Engineer: How does one small protein satisfy an exposed strand's backbone, cover greasy side chains and accommodate acidic ones nearby? This site on an Lrp/AsnC family transcriptional regulator from Alphaproteobacteria presents all three.

The target: MDDFDKALLRLVQRDARLTHDALAEKVSLSPSAVRRRLKVLRESGVIERDVSLLDPSALGVTVIVQVRFDKESHDTYRAFKQQMLSLPQIVQCYSVTGDVDFILVGHFPSLEAYDLFVEEHLLSNDALARSTTNVVTGRIKFETAVPV

The starting minibinder: GRRERRIFFFETSRGRYFLKVLDYDLDDDGEDSSASLTSYAVDEDEFRRLKRRVEDRPTYNLGDDAASRENLRLALRNLFELAREIRRRRARQ

Structure prediction before any mutation:
């Protein structure tokens, strides 16, 4: 990956709607060269996918959840990961180092939906030792771009 | 500001026992207010022993029915409402 590819990545990760012509002008390439380079970057998986980002604040409440298990086993963690992958309310799930095993981010339309989710999916897990929920009061910074 | 801790004794429909701890720090102007809810799994003997012996002021102030589903539901509603109020204030600033 050369400096032209890096310049393209810096631009497209912030605005995927930029045309090949606009990109070509900004990075001093021909539009056909831009098209070829972007094709390679997508096929290799460096550009994973294009999505629209929504503002979730009008849709409900966001929570951050820390989860710790009493009994670590590769089956317990594997089952939990599969469960989290299947639940649309959980939009991020991180395996972490330190005092907890996982950090989750979830969106819920109501208090009742959150209460039911926790009891059904977290408290029901026999290996769960602790979960801590913090309600997000402000999304001060949310950035998908990475330093290239 | 005020720091408060409320403790609930919670039994799930599947016979698991949790100590739920609601911690919140109320800033006088609301700018730095925070809240968290932690569920600690406990076994039945510990659950019943703690419930009998706990003279924790938040639990004692909520009465002996602090472990009831209704009291927990109210506390969760208050937590979400606090978060929504803080968001409304920050959106105006």

Analyst: The binder pairs its third strand with the target's strand around Ser131 and Thr133. Its second helix covers target Leu111, Tyr114 and Val135, while its first two strands reach target Leu123. All structures and outcomes here are computed, by evaluating predicted interfaces, and none is measured.

Engineer: What does D27P do? Binder Asp27 sits in a loop, with no lasting target contact.

Analyst: Predicted affinity is essentially unchanged, so the starting design remains the incumbent, our running best. Proline finds no steady partner either, and binder Ala83 loses its packing against target Val135. The loop seems to tolerate a stiffer residue.

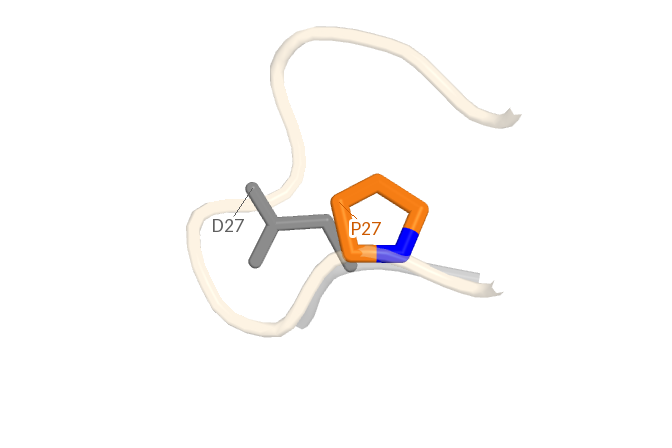
D27P, with no target residue near enough to draw; close-ups show the old side chain gray, the new one orange and target residues blue. Each close-up shows one of several predicted models, with close polar atoms joined by dashes; the text goes by what most predictions agree on, which may be fewer bonds.

Engineer: And F18R? Phe18, on the binder's second strand, rests against target Leu123 and Leu128.

Analyst: The modelled interface improves, and this mutant becomes the incumbent. Arg18 only grazes target Leu123, Asn125 and Leu128, but binder Leu79 now meets target Thr133, and binder Arg87 hydrogen-bonds to the backbone of target Val136. The benefit may lie in those distant adjustments, since the local contacts don't explain it.

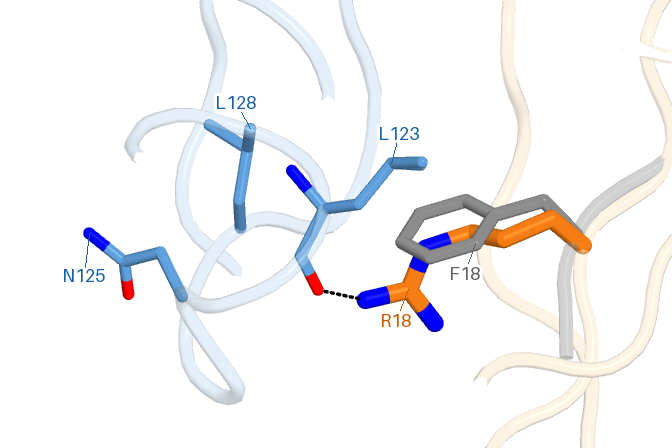
F18R beside target Leu123, Asn125 and Leu128.

Engineer: What about F80L? In the binder's second helix, Phe80 nestles among target Val61, Leu111, Tyr114 and Val135.

Analyst: Predicted affinity falls, so Phe80 stays. Leucine merely brushes target Val61 and Leu111, and elsewhere new salt bridges come with other lost contacts. It is probably too small to fill the hydrophobic patch that the ring covers.

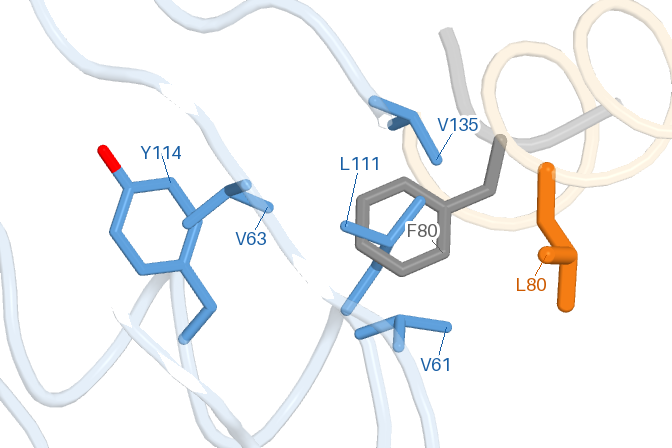
F80L with target Val61, Val63, Leu111, Tyr114 and Val135.

Engineer: On the same helix, Leu76 lies against target Leu111, Tyr114 and Asp115. How does L76I fare?

Analyst: It is predicted to bind far worse and is dropped. No reliable placement emerges, so there are no new contacts to describe. Isoleucine branches closer to the backbone, which may suit both the helix and this packing poorly.

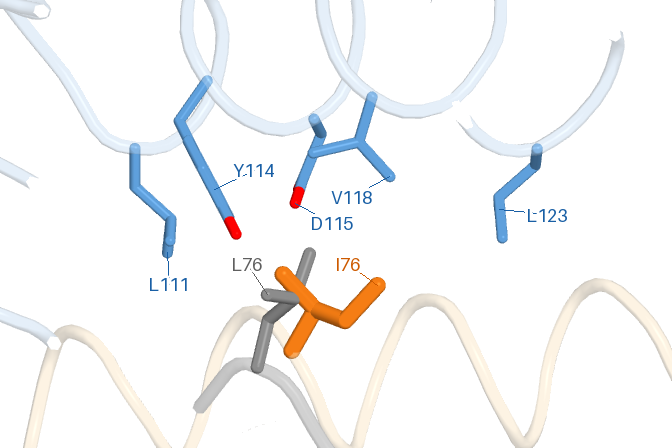
L76I with target Leu111, Tyr114, Asp115, Val118 and Leu123.

Engineer: Take S39I with R87A. Binder Ser39, in the third strand, pairs backbones with target Ser131. Arg87, in the second helix, bonds to target Val136's backbone and leans on Thr137.

Analyst: The predicted effect is negative, and the pair is set aside. Ile39 keeps the pairing and adds packing with target Leu123, but Ala87 loses the hydrogen bond and hardly reaches Thr137. Binder Arg16 and Ala35 also lose polar links. Shortening Arg87 could be the cost, though neither mutation is isolated.

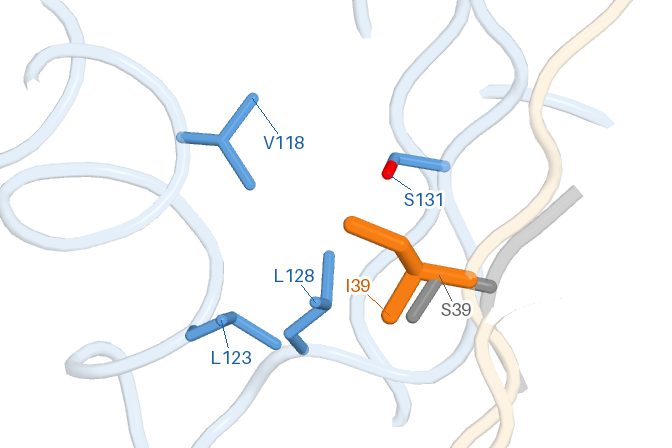
S39I with target Val118, Leu123, Leu128 and Ser131.

Engineer: What of L37V with A83E? Binder Leu37 pairs its strand backbone with target Thr133, and Ala83, in the second helix, touches target Val135.

Analyst: The modelled interface deteriorates severely, leaving no trustworthy bound arrangement, and neither is kept. Pushing a charged glutamate against valine is a plausible cause, but L37V may contribute.

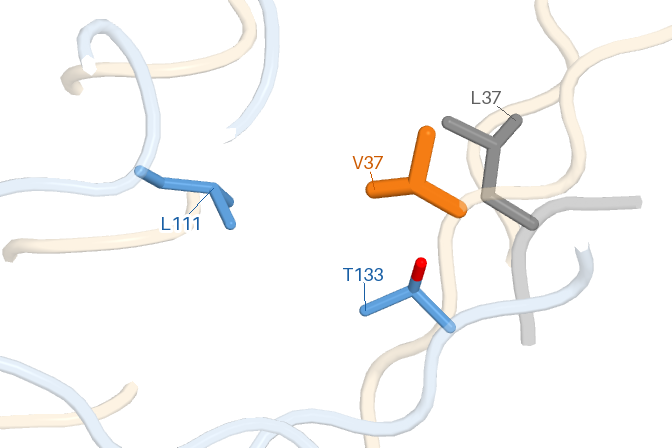
L37V near target Leu111 and Thr133.

Engineer: And R18L with S39H? Binder Arg18 skims target Leu123, Asn125 and Leu128, while Ser39 has its backbone bond to target Ser131.

Analyst: Predicted affinity falls steeply, and the incumbent stands. The complex is too uncertain to read contacts from. Histidine might crowd the paired strands, or the arginine might be missed; the two can't be separated.

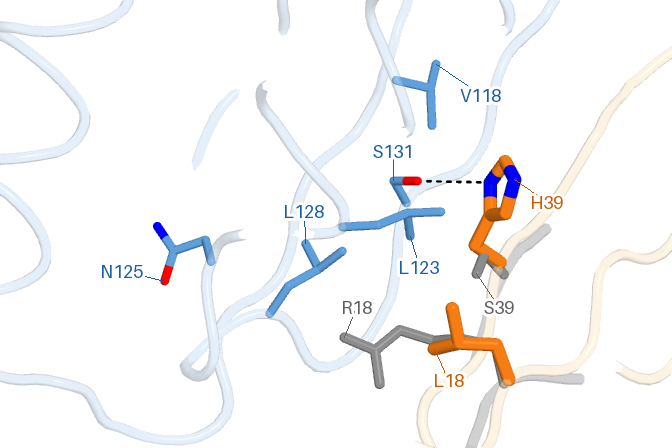
S39H and R18L with target Val118, Leu123, Asn125, Leu128 and Ser131.

Engineer: Arg16, on the binder's second strand, forms a salt bridge with target Asp126. What follows from R16E?

Analyst: The predicted effect is strongly negative, so arginine is retained. The mutant has no dependable docking position. Reversing the charge likely replaces attraction to Asp126 with repulsion.

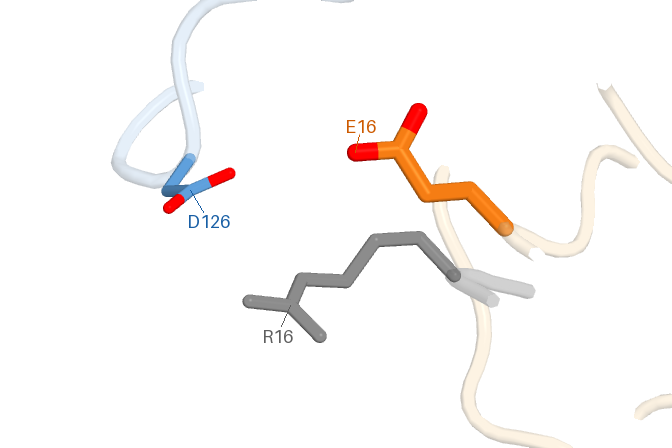
R16E beside target Asp126.

Engineer: How about S33D with S39I? Binder Ser33 is in a loop without a steady partner, and Ser39 still pairs with target Ser131.

Analyst: This mutant is predicted to bind better, and both mutations carry forward. Asp33 makes no lasting contact, while Ile39 keeps the backbone bond and presses against target Leu123. Binder Tyr17 also engages Leu123 and binder Arg14 packs against target Ser124, though Arg16's salt bridge goes. Covering Leu123 probably helps, and the result casts suspicion on R87A earlier, but S39I never appears alone.

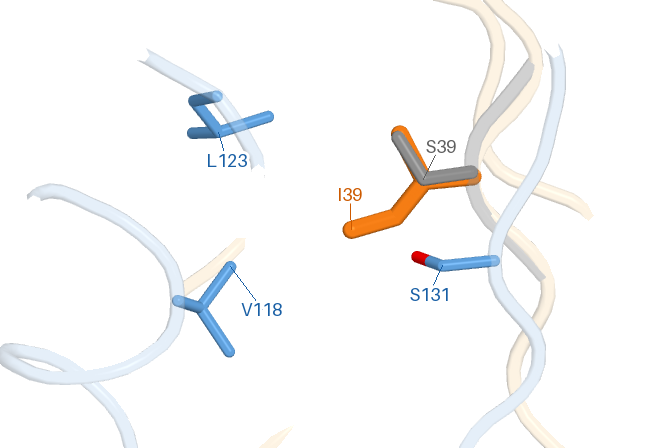
S39I with target Val118, Leu123 and Ser131.

Engineer: What does L37I do to binder Leu37's backbone pairing with target Thr133?

Analyst: Predicted affinity holds about level, and leucine stays. The pairing survives, although binder Ala35 loses its hydrogen bond to target Asn134. A contact made through the backbone presumably leaves some freedom in the side chain.

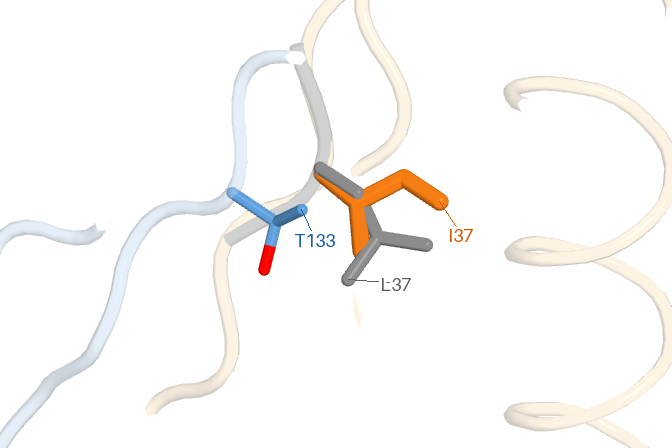
L37I opposite target Thr133.

Engineer: And L76A? In the incumbent, this helix leucine contacts target Tyr114 and Asp115.

Analyst: The modelled interface deteriorates sharply, and the mutation is discarded. Alanine retains only Tyr114, and contacts around target Leu123 and Ser124 reshuffle. Together with the isoleucine result, this suggests that both leucine's reach and its shape matter.

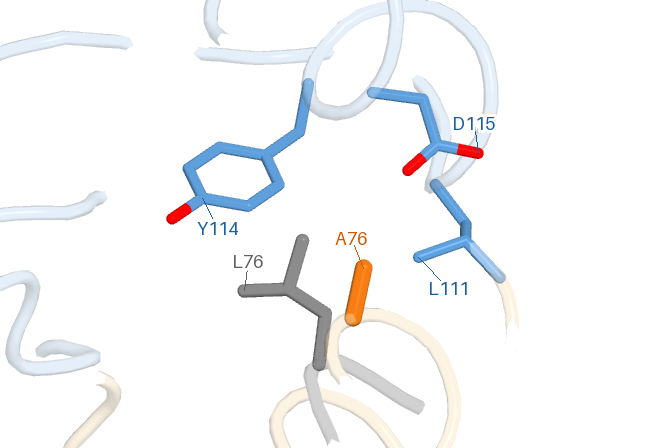
L76A with target Leu111, Tyr114 and Asp115.

Engineer: Binder Arg14, in a loop, lies against target Ser124 and hydrogen-bonds to its backbone. What happens with R14L?

Analyst: It is predicted to bind much worse, so Arg14 remains. Leucine packs against target Ser124 and Asp126, but its side chain cannot hydrogen-bond, and binder Tyr17 loses its bond to target Leu123's backbone. This polar, acidic stretch likely prefers a positive hydrogen-bond donor.

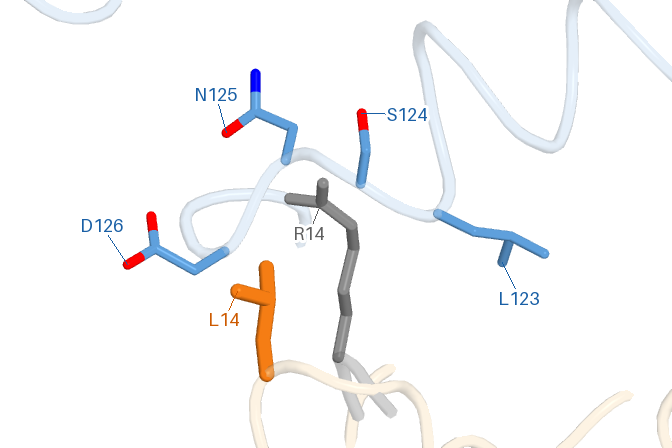
R14L with target Leu123, Ser124, Asn125 and Asp126.

Engineer: What about K20L? Lys20, on the binder's second strand, has no persistent target contact.

Analyst: Predicted affinity rises, making this the incumbent. Leu20 touches target Leu123 only lightly. However, binder Arg18 now packs against Leu123 and bonds to its backbone, and Arg16 regains its bridge to target Asp126, while binder Tyr17 and Arg14 give up contacts. The gain may come from the neighbours settling differently.

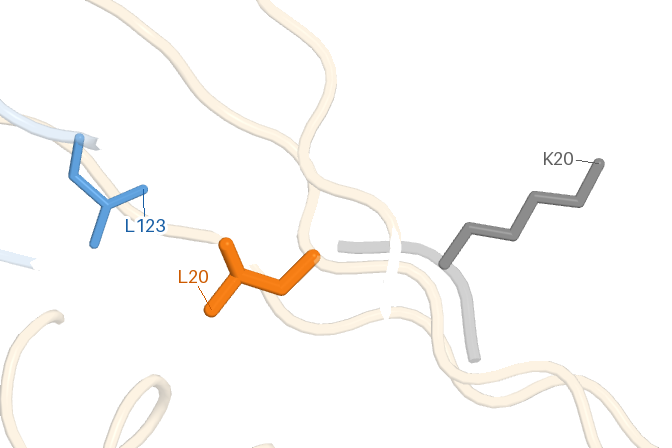
K20L near target Leu123, with the old binder laid onto the new pose.

Engineer: And D56A? Asp56 is in the binder's first helix, with no steady hold on the target.

Analyst: The predicted effect is neutral, and it isn't adopted. Alanine likewise has no partner, probably because it lies away from the interface. Binder Arg87 loses a bond to target Thr137's backbone without evident cost.

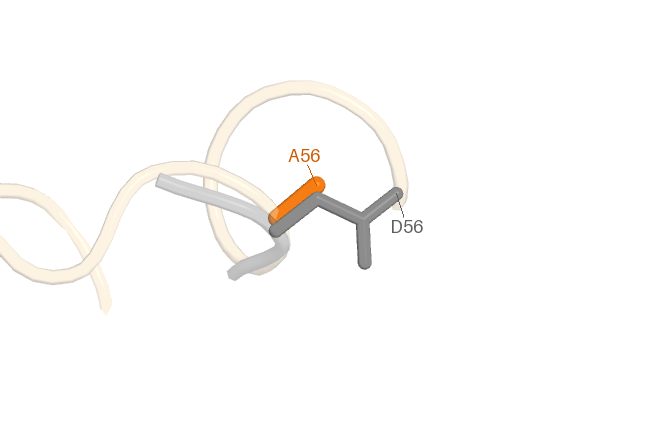
D56A, with no target residue close enough to show.

Engineer: Arg73, in the binder's second helix, makes a salt bridge with target Asp115. How does R73A fare?

Analyst: Predicted affinity hardly moves, and the incumbent is unchanged. Alanine scarcely reaches Asp115, and binder Arg87 loses its bonds to the target backbone. The bridge may be worth little, as is common when water competes for both charges.

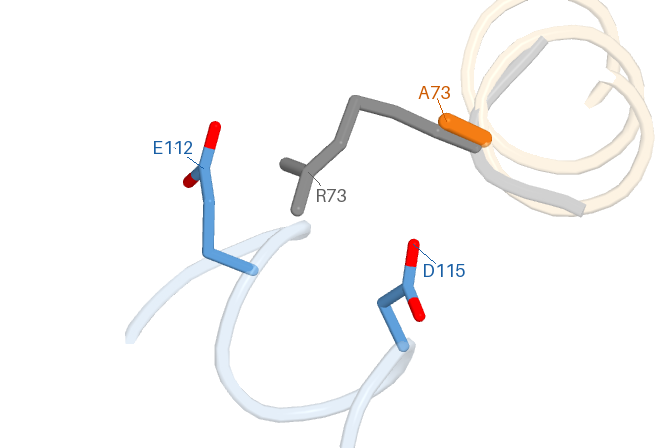
R73A with target Glu112 and Asp115.

Engineer: What does F80W do, given binder Phe80's seat among target Val61, Leu111, Tyr114 and Val135?

Analyst: It is predicted to bind about equally well, so phenylalanine is kept. Tryptophan preserves those contacts and adds target Val63, while binder Ile86 meets target Thr137. The patch seems adequately filled by either aromatic side chain.

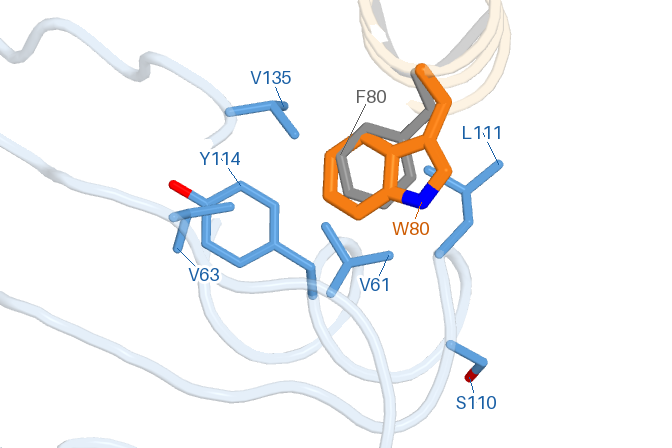
F80W with target Val61, Val63, Ser110, Leu111, Tyr114 and Val135.

Engineer: Which design comes out best overall?

Analyst: The one carrying F18R, K20L, S33D and S39I. It is predicted to bind far better than the start, with a confidently modelled interface.

Its sequence: GRRERRIFFFETSRGRYRLLVLDYDLDDDGEDDSASLTIYAVDEDEFRRLKRRVEDRPTYNLGDDAASRENLRLALRNLFELAREIRRRRARQ

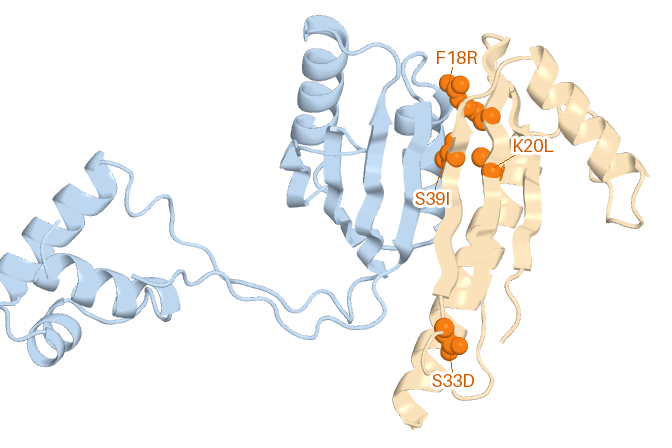
The whole final complex, with the target pale blue, the binder pale orange and side chains that differ from the start as orange spheres.

Engineer: So what does this target want from a binder?

Analyst: The predictions favor a paired strand flanked by hydrophobic packing. Binder positions 37, 39 and 41 make backbone bonds to target Thr133, Ser131 and Ala129. Over the target's Leu111 and Tyr114 patch, the binder helix does best with leucine at 76 and an aromatic ring at 80.

Around target Leu123, the favored design has Ile39, Arg18 and a lightly touching Leu20, though Ile39's benefit is inseparable from Asp33's. Binder arginines at 14 and 16 suit the polar stretch ending at target Asp126, whereas Arg73's salt bridge appears dispensable.

The predictions argue against shrinking binder positions 76 or 80, moving the branch at 76, making 14 greasy or making 16 acidic. Glutamate at 83, histidine at 39 and alanine at 87 also deserve caution, although each appears only alongside another mutation.